Antibody variants against the YcgL domain protein GPB2148_3722

The target is GPB2148_3722, a YcgL domain-containing protein from Pseudomonadota, and the sequence here may be just one domain of it. Its site spans strands, loops and a helical stretch near the C-terminus, mixing hydrophobic and charged side chains.

Target sequence: MKHLVEIFRSSRKEEMYLYVEKANGLKDVPEILMKQFGEPESVMTLVLEPTRKLARVSTAEVLEGLERNGFFLQMPPTAAELLRREGSRE

Starting antibody Fv: VH: QITLKESGPTLVKPTQTLTLTCTFSGFSLSSNGVIASWIRQPPGKALEWLASITSDDRKYNNPSLKSRLTVTKDTSKNQVVLTMTNMDPVDTATYYCARSLHNVVGVTGLFIWGQGTLVTVSS VL: DIQMTQSPSSLSTSVGDRVTITCRASQDIKSALAWYQQKPGKAPKLLIYAADDLESGVASRFSGSGSGTDFTFTISSLQPEDVATYFCQQSYRYPWTFGQGTKLEIK

A model of the two together, with the target as the first chain:
Amino acid sequence: MKHLVEIFRSSRKEEMYLYVEKANGLKDVPEILMKQFGEPESVMTLVLEPTRKLARVSTAEVLEGLERNGFFLQMPPTAAELLRREGSRE
Amino acid sequence: QITLKESGPTLVKPTQTLTLTCTFSGFSLSSNGVIASWIRQPPGKALEWLASITSDDRKYNNPSLKSRLTVTKDTSKNQVVLTMTNMDPVDTATYYCARSLHNVVGVTGLFIWGQGTLVTVSS
Amino acid sequence: DIQMTQSPSSLSTSVGDRVTITCRASQDIKSALAWYQQKPGKAPKLLIYAADDLESGVASRFSGSGSGTDFTFTISSLQPEDVATYFCQQSYRYPWTFGQGTKLEIK
Repeated sequence: MKHLVEIFRSSRKEEMYLYVEKANGLKDVPEILMKQFGEPESVMTLVLEPTRKLARVSTAEVLEGLERNGFFLQMPPTAAELLRREGSRE
Repeated sequence: QITLKESGPTLVKPTQTLTLTCTFSGFSLSSNGVIASWIRQPPGKALEWLASITSDDRKYNNPSLKSRLTVTKDTSKNQVVLTMTNMDPVDTATYYCARSLHNVVGVTGLFIWGQGTLVTVSS
Repeated sequence: DIQMTQSPSSLSTSVGDRVTITCRASQDIKSALAWYQQKPGKAPKLLIYAADDLESGVASRFSGSGSGTDFTFTISSLQPEDVATYFCQQSYRYPWTFGQGTKLEIK
């Protein structure tokens, strides 16, 4: 139920992350994806359980990706997500 | 260790332009999802966010101050600069620079602050 | 803009008491809320971010909860060194906005 997850940041794209089980590391990540991701930088380790909130992605989707593929790839913010960060003009 | 230090004038006359510099030590402004922000606090009052600039050069200004604010960075000097035009006595405040990050749980909060610099606006 | 409203504006209580401060956002900010402690003459210190994540090196008696528009900050057992003003801040949308503060004193 609880997963010890290591999170890597992409060297090529801002706010692009790879999530892996810490014990497995990056071994299940396809090599072509790693080429596109660039040199990974470990930025944190955290315990993921279904109640843990993440800002841009569903924890359930992350846990599903870890179970199915051995990793989860979080893409950079979409244009809509970046626009959400901007306030409305009054 | 990462530190931030504000520098610039402490006394400004009404209508003049304020330029404040925040110097980052121990960390590069160009990496790792960094958000540099300027915040001010009038004596005895609430904090007011002024502007932010991201590591990929996205800029955000408080719309209540409209075109009075410009935020820039100089990565070669590891500095972020705030320019605020047409200063008025109501702008008297302590001005802080501070650092946060975008990470997987959101914006991390402003976890490193400069010491702040009091800017007094009076004739 | 998203207005942040804190309650109470001041609070006087005893060492060892449980302290609760609330923060209400004028619109849904999900969990994009931070809590700061500020002592006179000092810069604010981050205690909690993302509504309930404790900043590294912050004592475990501090906690946060809530999502959406209603948020709570708790000190489980007040200590003398916790005398300060406390602020919430949203980072969901620019302009980032702070609550007006809650001044905490010991009786």

All structures and binding changes described here are a computer model's predictions, not experimental observations. Antibody residues are marked HC (heavy chain) or LC (light chain) and numbered sequentially along each chain, while unmarked residues are the target's. Each round mutates the parent, meaning the best design so far, and is compared with it.

1. What does HC Tyr60Asn do in CDR-H2? It ranks worse, and the parent stays. The tyrosine rests against the target's Glu86, whereas the variant cannot be placed on the target with confidence. In these surroundings, the shorter amide may be a poor substitute for the ring.

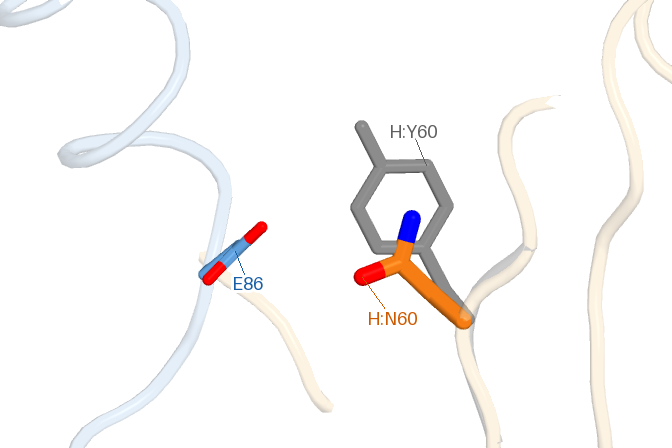
HC Tyr60Asn is laid onto the parent's pose beside Glu86, with the old side chain gray, the new one orange and the target blue. In every panel, a dashed line is a polar contact in that particular model; only those that persist from model to model count as bonds in the text.

2. How do HC Arg58Gly in CDR-H2 and HC Asn103Ser in CDR-H3 fare together? They come out behind in the prediction and are dropped. In the parent, HC Arg58 forms a salt bridge with Glu15, though it also lies near the like-charged Arg85, and HC Asn103 only grazes Tyr17. The variant has no reliable pose. Losing the bridge is a plausible cause, but the two effects cannot be separated.

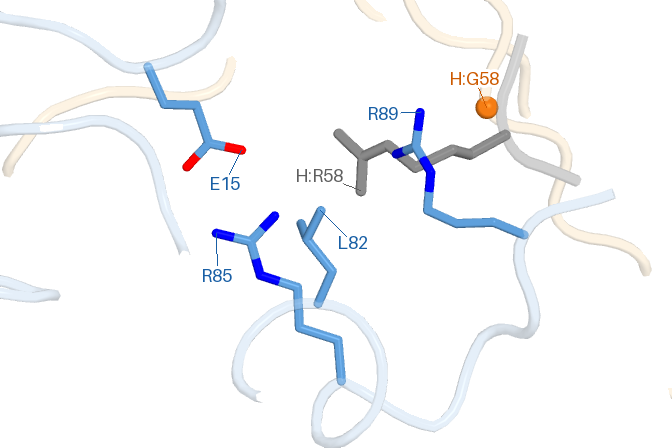
HC Arg58Gly is shown with the target's Glu15, Leu82, Arg85 and Arg89.

3. What about LC Asp53Glu in CDR-L2 with LC Tyr92Glu in CDR-L3? The pair ranks better and gives a new parent. LC Glu53 keeps the salt bridge to Arg52 with a longer side chain. LC Tyr92 packed against Arg84 and hydrogen-bonded to it through its own backbone, while LC Glu92 merely brushes Arg84 and Arg85. Elsewhere, HC Asn32 gains a hydrogen bond to the Ser11 backbone, and HC Arg58 settles against Leu82. An acid near these arginines may be favorable, though neither mutation can be credited alone.

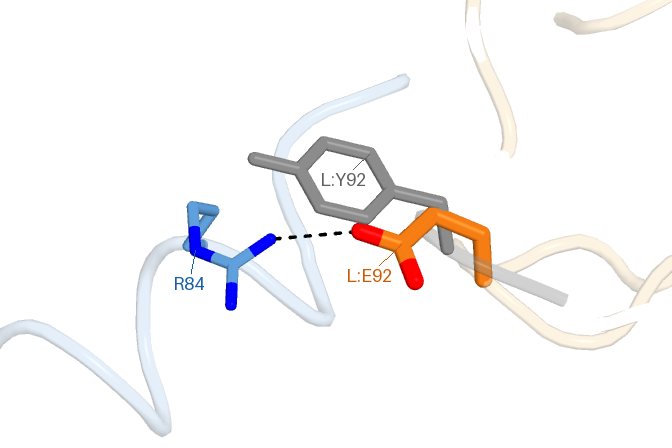
LC Tyr92Glu is shown beside the target's Arg84.

4. What happens when CDR-H2 takes both HC Ser55Lys and HC Tyr60Asp? The design ranks far worse and is set aside. The parent's serine hydrogen-bonds to Glu14 and its tyrosine lies against Glu86, but the variant's placement is uncertain. Lysine may be too long for the serine's spot despite its complementary charge, or aspartate may repel Glu86.

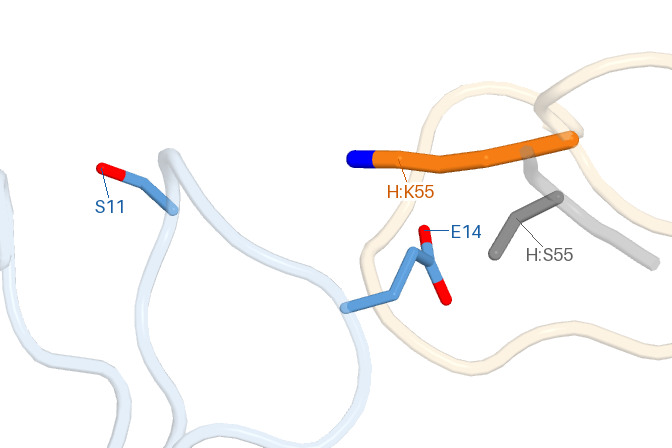
HC Ser55Lys is laid onto the parent's pose near the target's Ser11 and Glu14.

5. How does HC Tyr60Phe compare with the parent? It is predicted to be very harmful and is not kept. Only the hydroxyl is removed from the ring that meets Glu86, yet no dependable pose emerges. This suggests that a wholly nonpolar side chain is a poor match for this charged neighborhood.

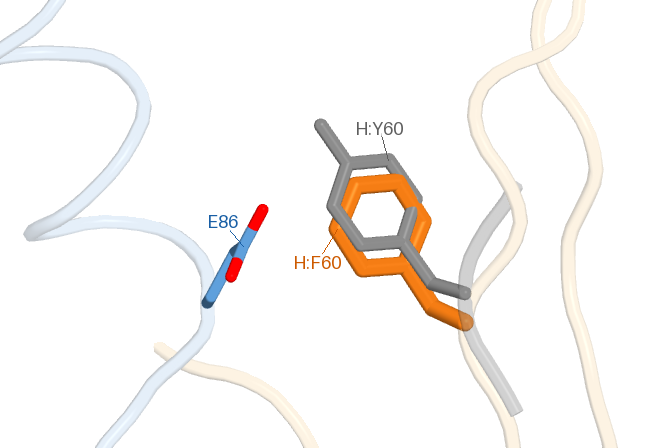
HC Tyr60Phe is shown next to the target's Glu86.

6. What comes of HC Val105Leu in CDR-H3? It comes out far ahead in the prediction and is carried forward. Valine lightly touches Lys53, Leu54 and Ala55. Leucine retains those contacts and also reaches Met44, Leu46 and Arg52, all still lightly. Its extra length probably covers the hydrophobic surface at Met44 and Leu46 better, although such faint contacts only partly explain so large a gain.

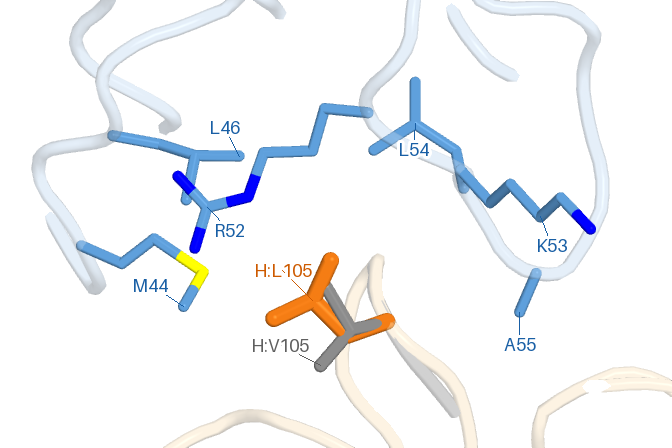
HC Val105Leu is shown among the target's Met44, Leu46, Arg52, Lys53, Leu54 and Ala55.

7. What does HC Tyr60Asn do on the current parent? Here it ranks better and is adopted. Asparagine lies against Glu86, as tyrosine did. Meanwhile, HC Arg58 trades its salt bridge with Glu15 for one with Glu86 and is no longer close to Arg85. LC Tyr94 gains contact with Glu86, and LC Arg93 loses contact with Gly87. The smaller polar residue may make room for this rearrangement. The same mutation ranked worse in round 1, so its value appears to depend on the rest of the antibody.

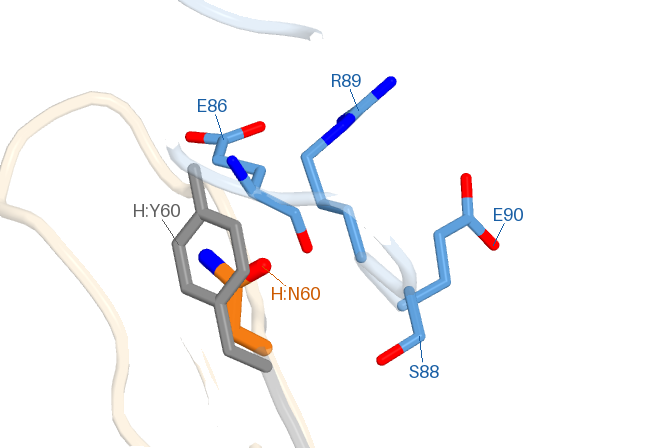
HC Tyr60Asn is shown with the target's Glu86, Ser88, Arg89 and Glu90.

8. How does CDR-H3 respond to HC His102Glu with HC Val104Phe? The variant ranks far worse, leaving the parent in place. HC His102 lies against Glu15 and hydrogen-bonds to Arg85 and, through its backbone, to Tyr17. HC Val104 nestles among Ile7, Tyr17, Tyr19 and Leu54, with a backbone-to-backbone hydrogen bond to Ala55. The mutant yields no trustworthy complex. Glutamate could repel Glu15, phenylalanine could overfill the valine's pocket, or both.

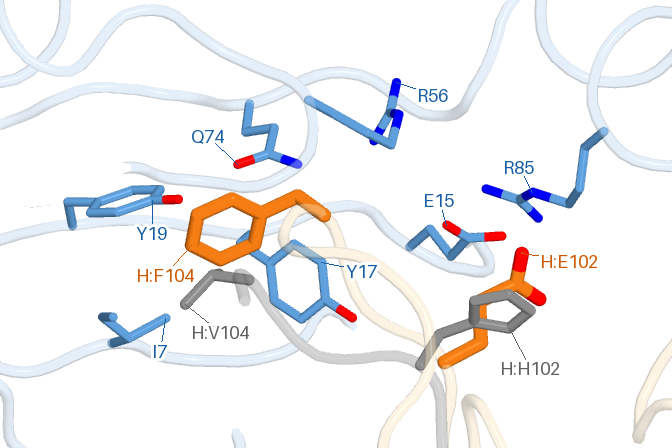
HC Val104Phe and HC His102Glu are laid onto the parent's pose near target residues including Ile7, Glu15, Tyr17, Tyr19 and Arg85.

9. Where do HC Asp56Tyr in CDR-H2 and HC Leu105Asp in CDR-H3 leave the design? It falls far behind in the prediction, and both are discarded. HC Asp56 touches Glu14 despite their like charges, and HC Leu105 skims the surface around Met44 and Leu46. With the new pose unresolved, one possibility is that putting a charge by those hydrophobic residues outweighs any relief at Glu14. The bulky tyrosine may also contribute.

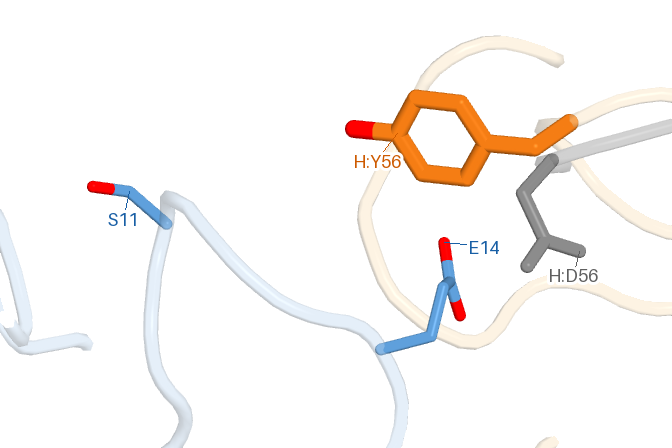
HC Asp56Tyr is laid onto the parent's pose beside the target's Ser11 and Glu14.

10. What follows from HC Gly106Asn in CDR-H3 plus LC Glu92Gly in CDR-L3? Together they are predicted to be very harmful, so the parent stands. HC Gly106 just grazes Ala55, as LC Glu92 does Arg85, and the variant has no well-defined pose. Contacts this light do not explain the drop. Removing glycine from one loop and adding it to another may alter their shapes, and the lost charge may matter too.

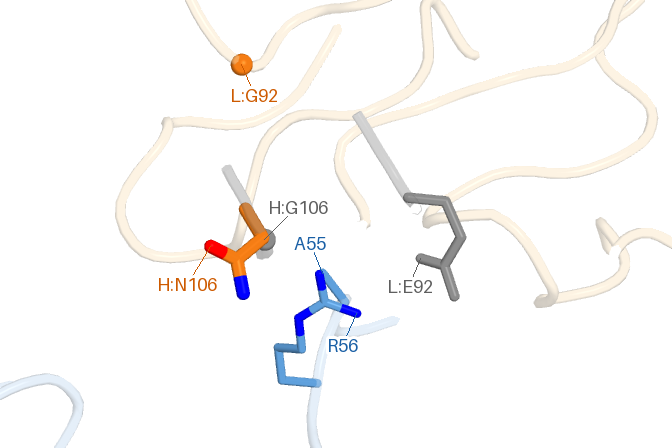
HC Gly106Asn and LC Glu92Gly are shown with the target's Ala55 and Arg56.

11. What if HC Arg58Gly is paired with HC Asn103Val? This ranks far worse and goes no further. The parent's arginine now leans on Leu82 and forms a salt bridge with Glu86, while its asparagine brushes Tyr17 and Met44. The variant cannot be positioned reliably. As in round 2, suspicion falls on the missing arginine, but a second mutation again clouds the cause.

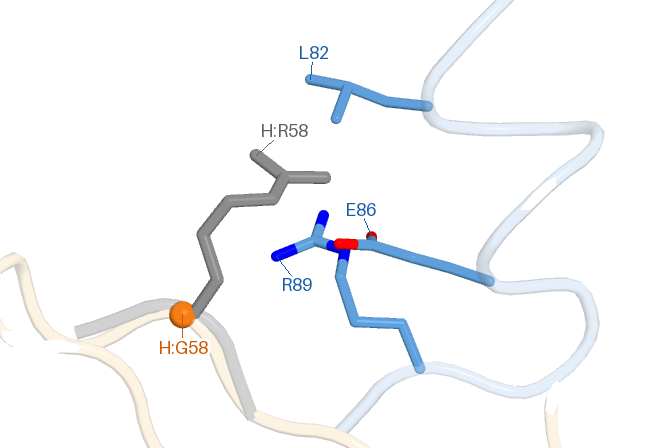
HC Arg58Gly is laid onto the parent's pose near the target's Leu82, Glu86 and Arg89.

12. How do HC Lys59Asn in CDR-H2 and HC Val104Trp in CDR-H3 perform? They come out far behind in the prediction, and neither is retained. HC Lys59 has no steady contact with the target, whereas HC Val104 occupies the pocket by Tyr17 and Tyr19. No convincing pose is found. Tryptophan is probably too large, which would fit round 8, though an indirect effect of replacing the lysine remains possible.

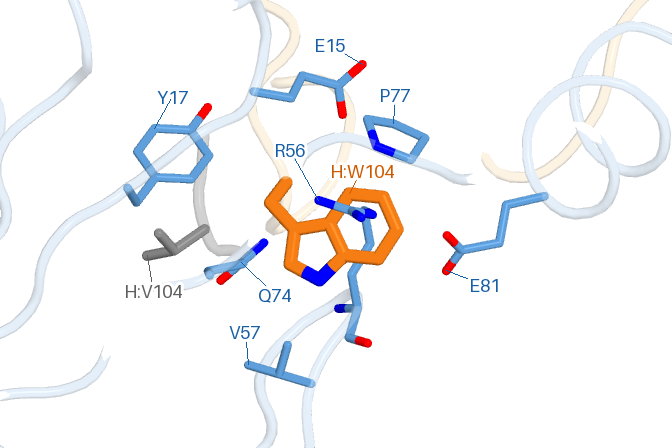
HC Val104Trp is laid onto the parent's pose among target residues including Glu15, Tyr17, Arg56 and Gln74.

13. What is the effect of LC Tyr94Trp in CDR-L3? It ranks worse, so tyrosine stays. Tryptophan preserves both the backbone-to-backbone hydrogen bond with Arg85 and the packing against Arg85 and Glu86. However, Glu86 loses its salt bridge to HC Arg58 and its contact with HC Asn60. The larger ring seems to keep its own contacts at its neighbors' expense.

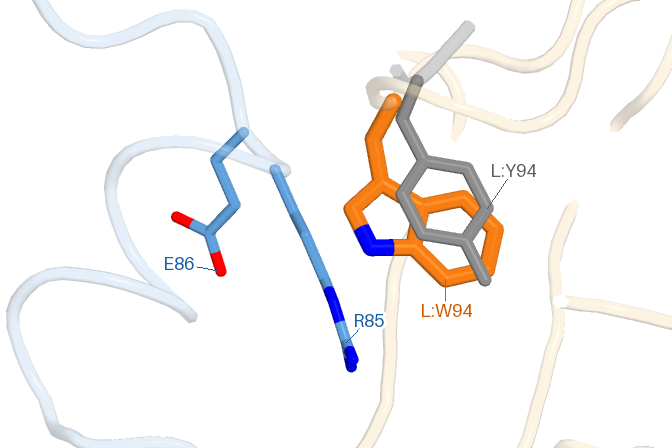
LC Tyr94Trp is shown against the target's Arg85 and Glu86.

14. What do HC Ser31Thr in CDR-H1 and HC Phe111Gln in CDR-H3 do together? They are predicted to be helpful, and both join the parent. Threonine lightly touches Arg9, where serine had no steady contact. Neither residue at HC position 111 engages the target consistently. The contacts explain little here, and either mutation could be responsible.

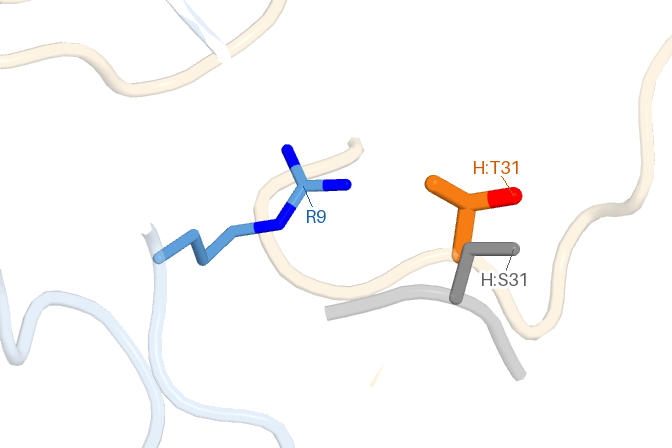
HC Ser31Thr is shown near the target's Arg9.

15. How does HC Val104Ser fare alone? It ranks far worse, and valine is kept. Serine still meets Ile7, Tyr17 and Tyr19, but the contact with Leu54 and the backbone hydrogen bond with Ala55 disappear. A small polar side chain probably fills this hydrophobic pocket poorly and holds the loop less firmly in place.

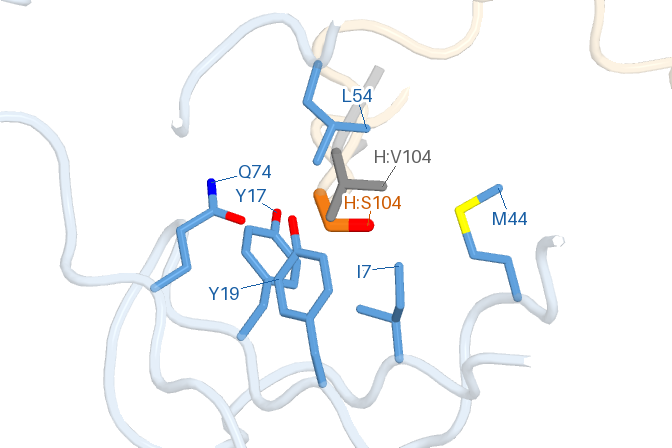
HC Val104Ser is shown with the target's Ile7, Tyr17, Tyr19, Met44, Leu54 and Gln74.

16. What does HC Leu105Val do at this stage? It comes out behind in the prediction, so leucine remains. In this parent, leucine sits against Met44, while valine only skims Lys53, Leu54 and Ala55. This agrees with round 6 and supports the idea that reaching Met44 matters.

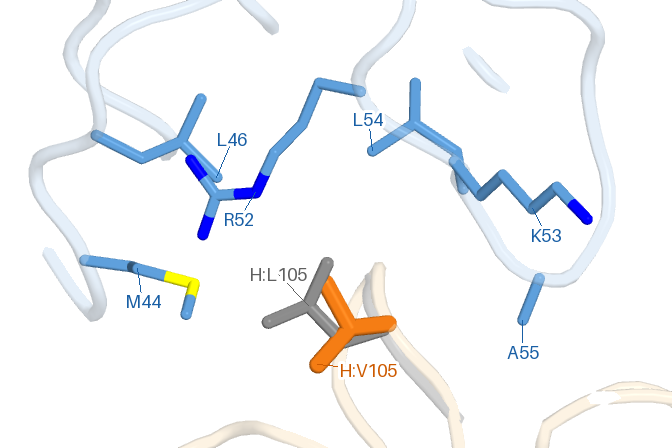
HC Leu105Val is shown among the target's Met44, Leu46, Arg52, Lys53, Leu54 and Ala55.

17. What happens with HC Gly33Glu in CDR-H1? It is predicted to be harmless, ranking about the same, and the parent is unchanged. The backbone hydrogen bond to Glu14 persists. Glutamate adds a salt bridge with Arg9, packs against Glu15 and hydrogen-bonds to that residue's backbone, but it also brings negative charge close to Glu14. Elsewhere, HC Asn103 gains packing with Met44, and LC Arg93 comes against the like-charged Arg84. The added attractions and repulsions may roughly cancel.

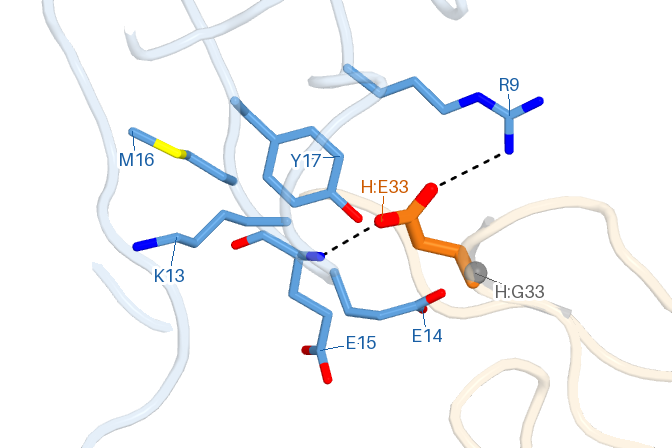
HC Gly33Glu is shown with target residues including Arg9, Glu14 and Glu15.

The best design overall is the one from round 14, which ranks far better than the start and has a confidently predicted interface. It carries HC Ser31Thr, HC Tyr60Asn, HC Val105Leu, HC Phe111Gln, LC Asp53Glu and LC Tyr92Glu.

Its sequence: VH: QITLKESGPTLVKPTQTLTLTCTFSGFSLSTNGVIASWIRQPPGKALEWLASITSDDRKNNNPSLKSRLTVTKDTSKNQVVLTMTNMDPVDTATYYCARSLHNVLGVTGLQIWGQGTLVTVSS VL: DIQMTQSPSSLSTSVGDRVTITCRASQDIKSALAWYQQKPGKAPKLLIYAADELESGVASRFSGSGSGTDFTFTISSLQPEDVATYFCQQSERYPWTFGQGTKLEIK

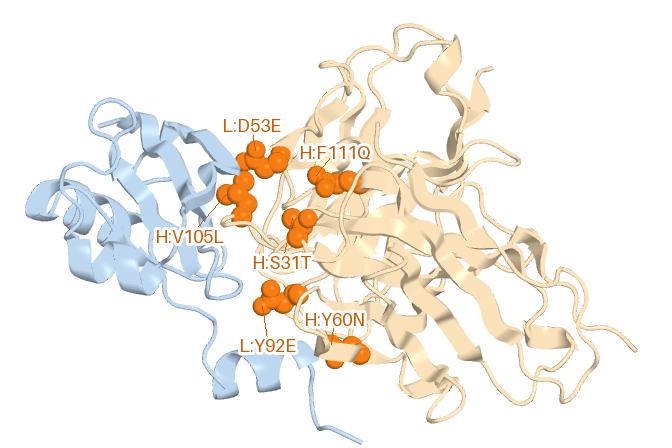
The whole final complex is shown with the target pale blue, the antibody pale orange and the side chains that differ from the start as orange spheres.

Against this target, the predictions favor well-sized aliphatic side chains in CDR-H3. HC Val104 fits among Ile7, Tyr17, Tyr19 and Leu54 and pairs its backbone with Ala55, while HC Leu105 has the length to reach Met44.

Around them, the predictions favor polar and charged partners. HC Arg58, HC Asn60 and LC Tyr94 gather at Glu86, although asparagine is preferred to tyrosine at HC position 60 only in the later background. The best design also has HC Asn32 at Arg9, HC Ser55 hydrogen-bonding to Glu14, HC His102 against Glu15 and an acid at LC position 53 for Arg52, none of them varied alone.

The predictions disfavor serine at HC position 104, valine at HC position 105, phenylalanine at HC position 60 and tryptophan at LC position 94. Less certainly, because the mutations came in pairs, they argue against large aromatics at HC position 104, acids at HC positions 102 and 105, and the removal of HC Arg58 or HC Gly106. Extra contacts may bring no predicted gain when they also put like charges together.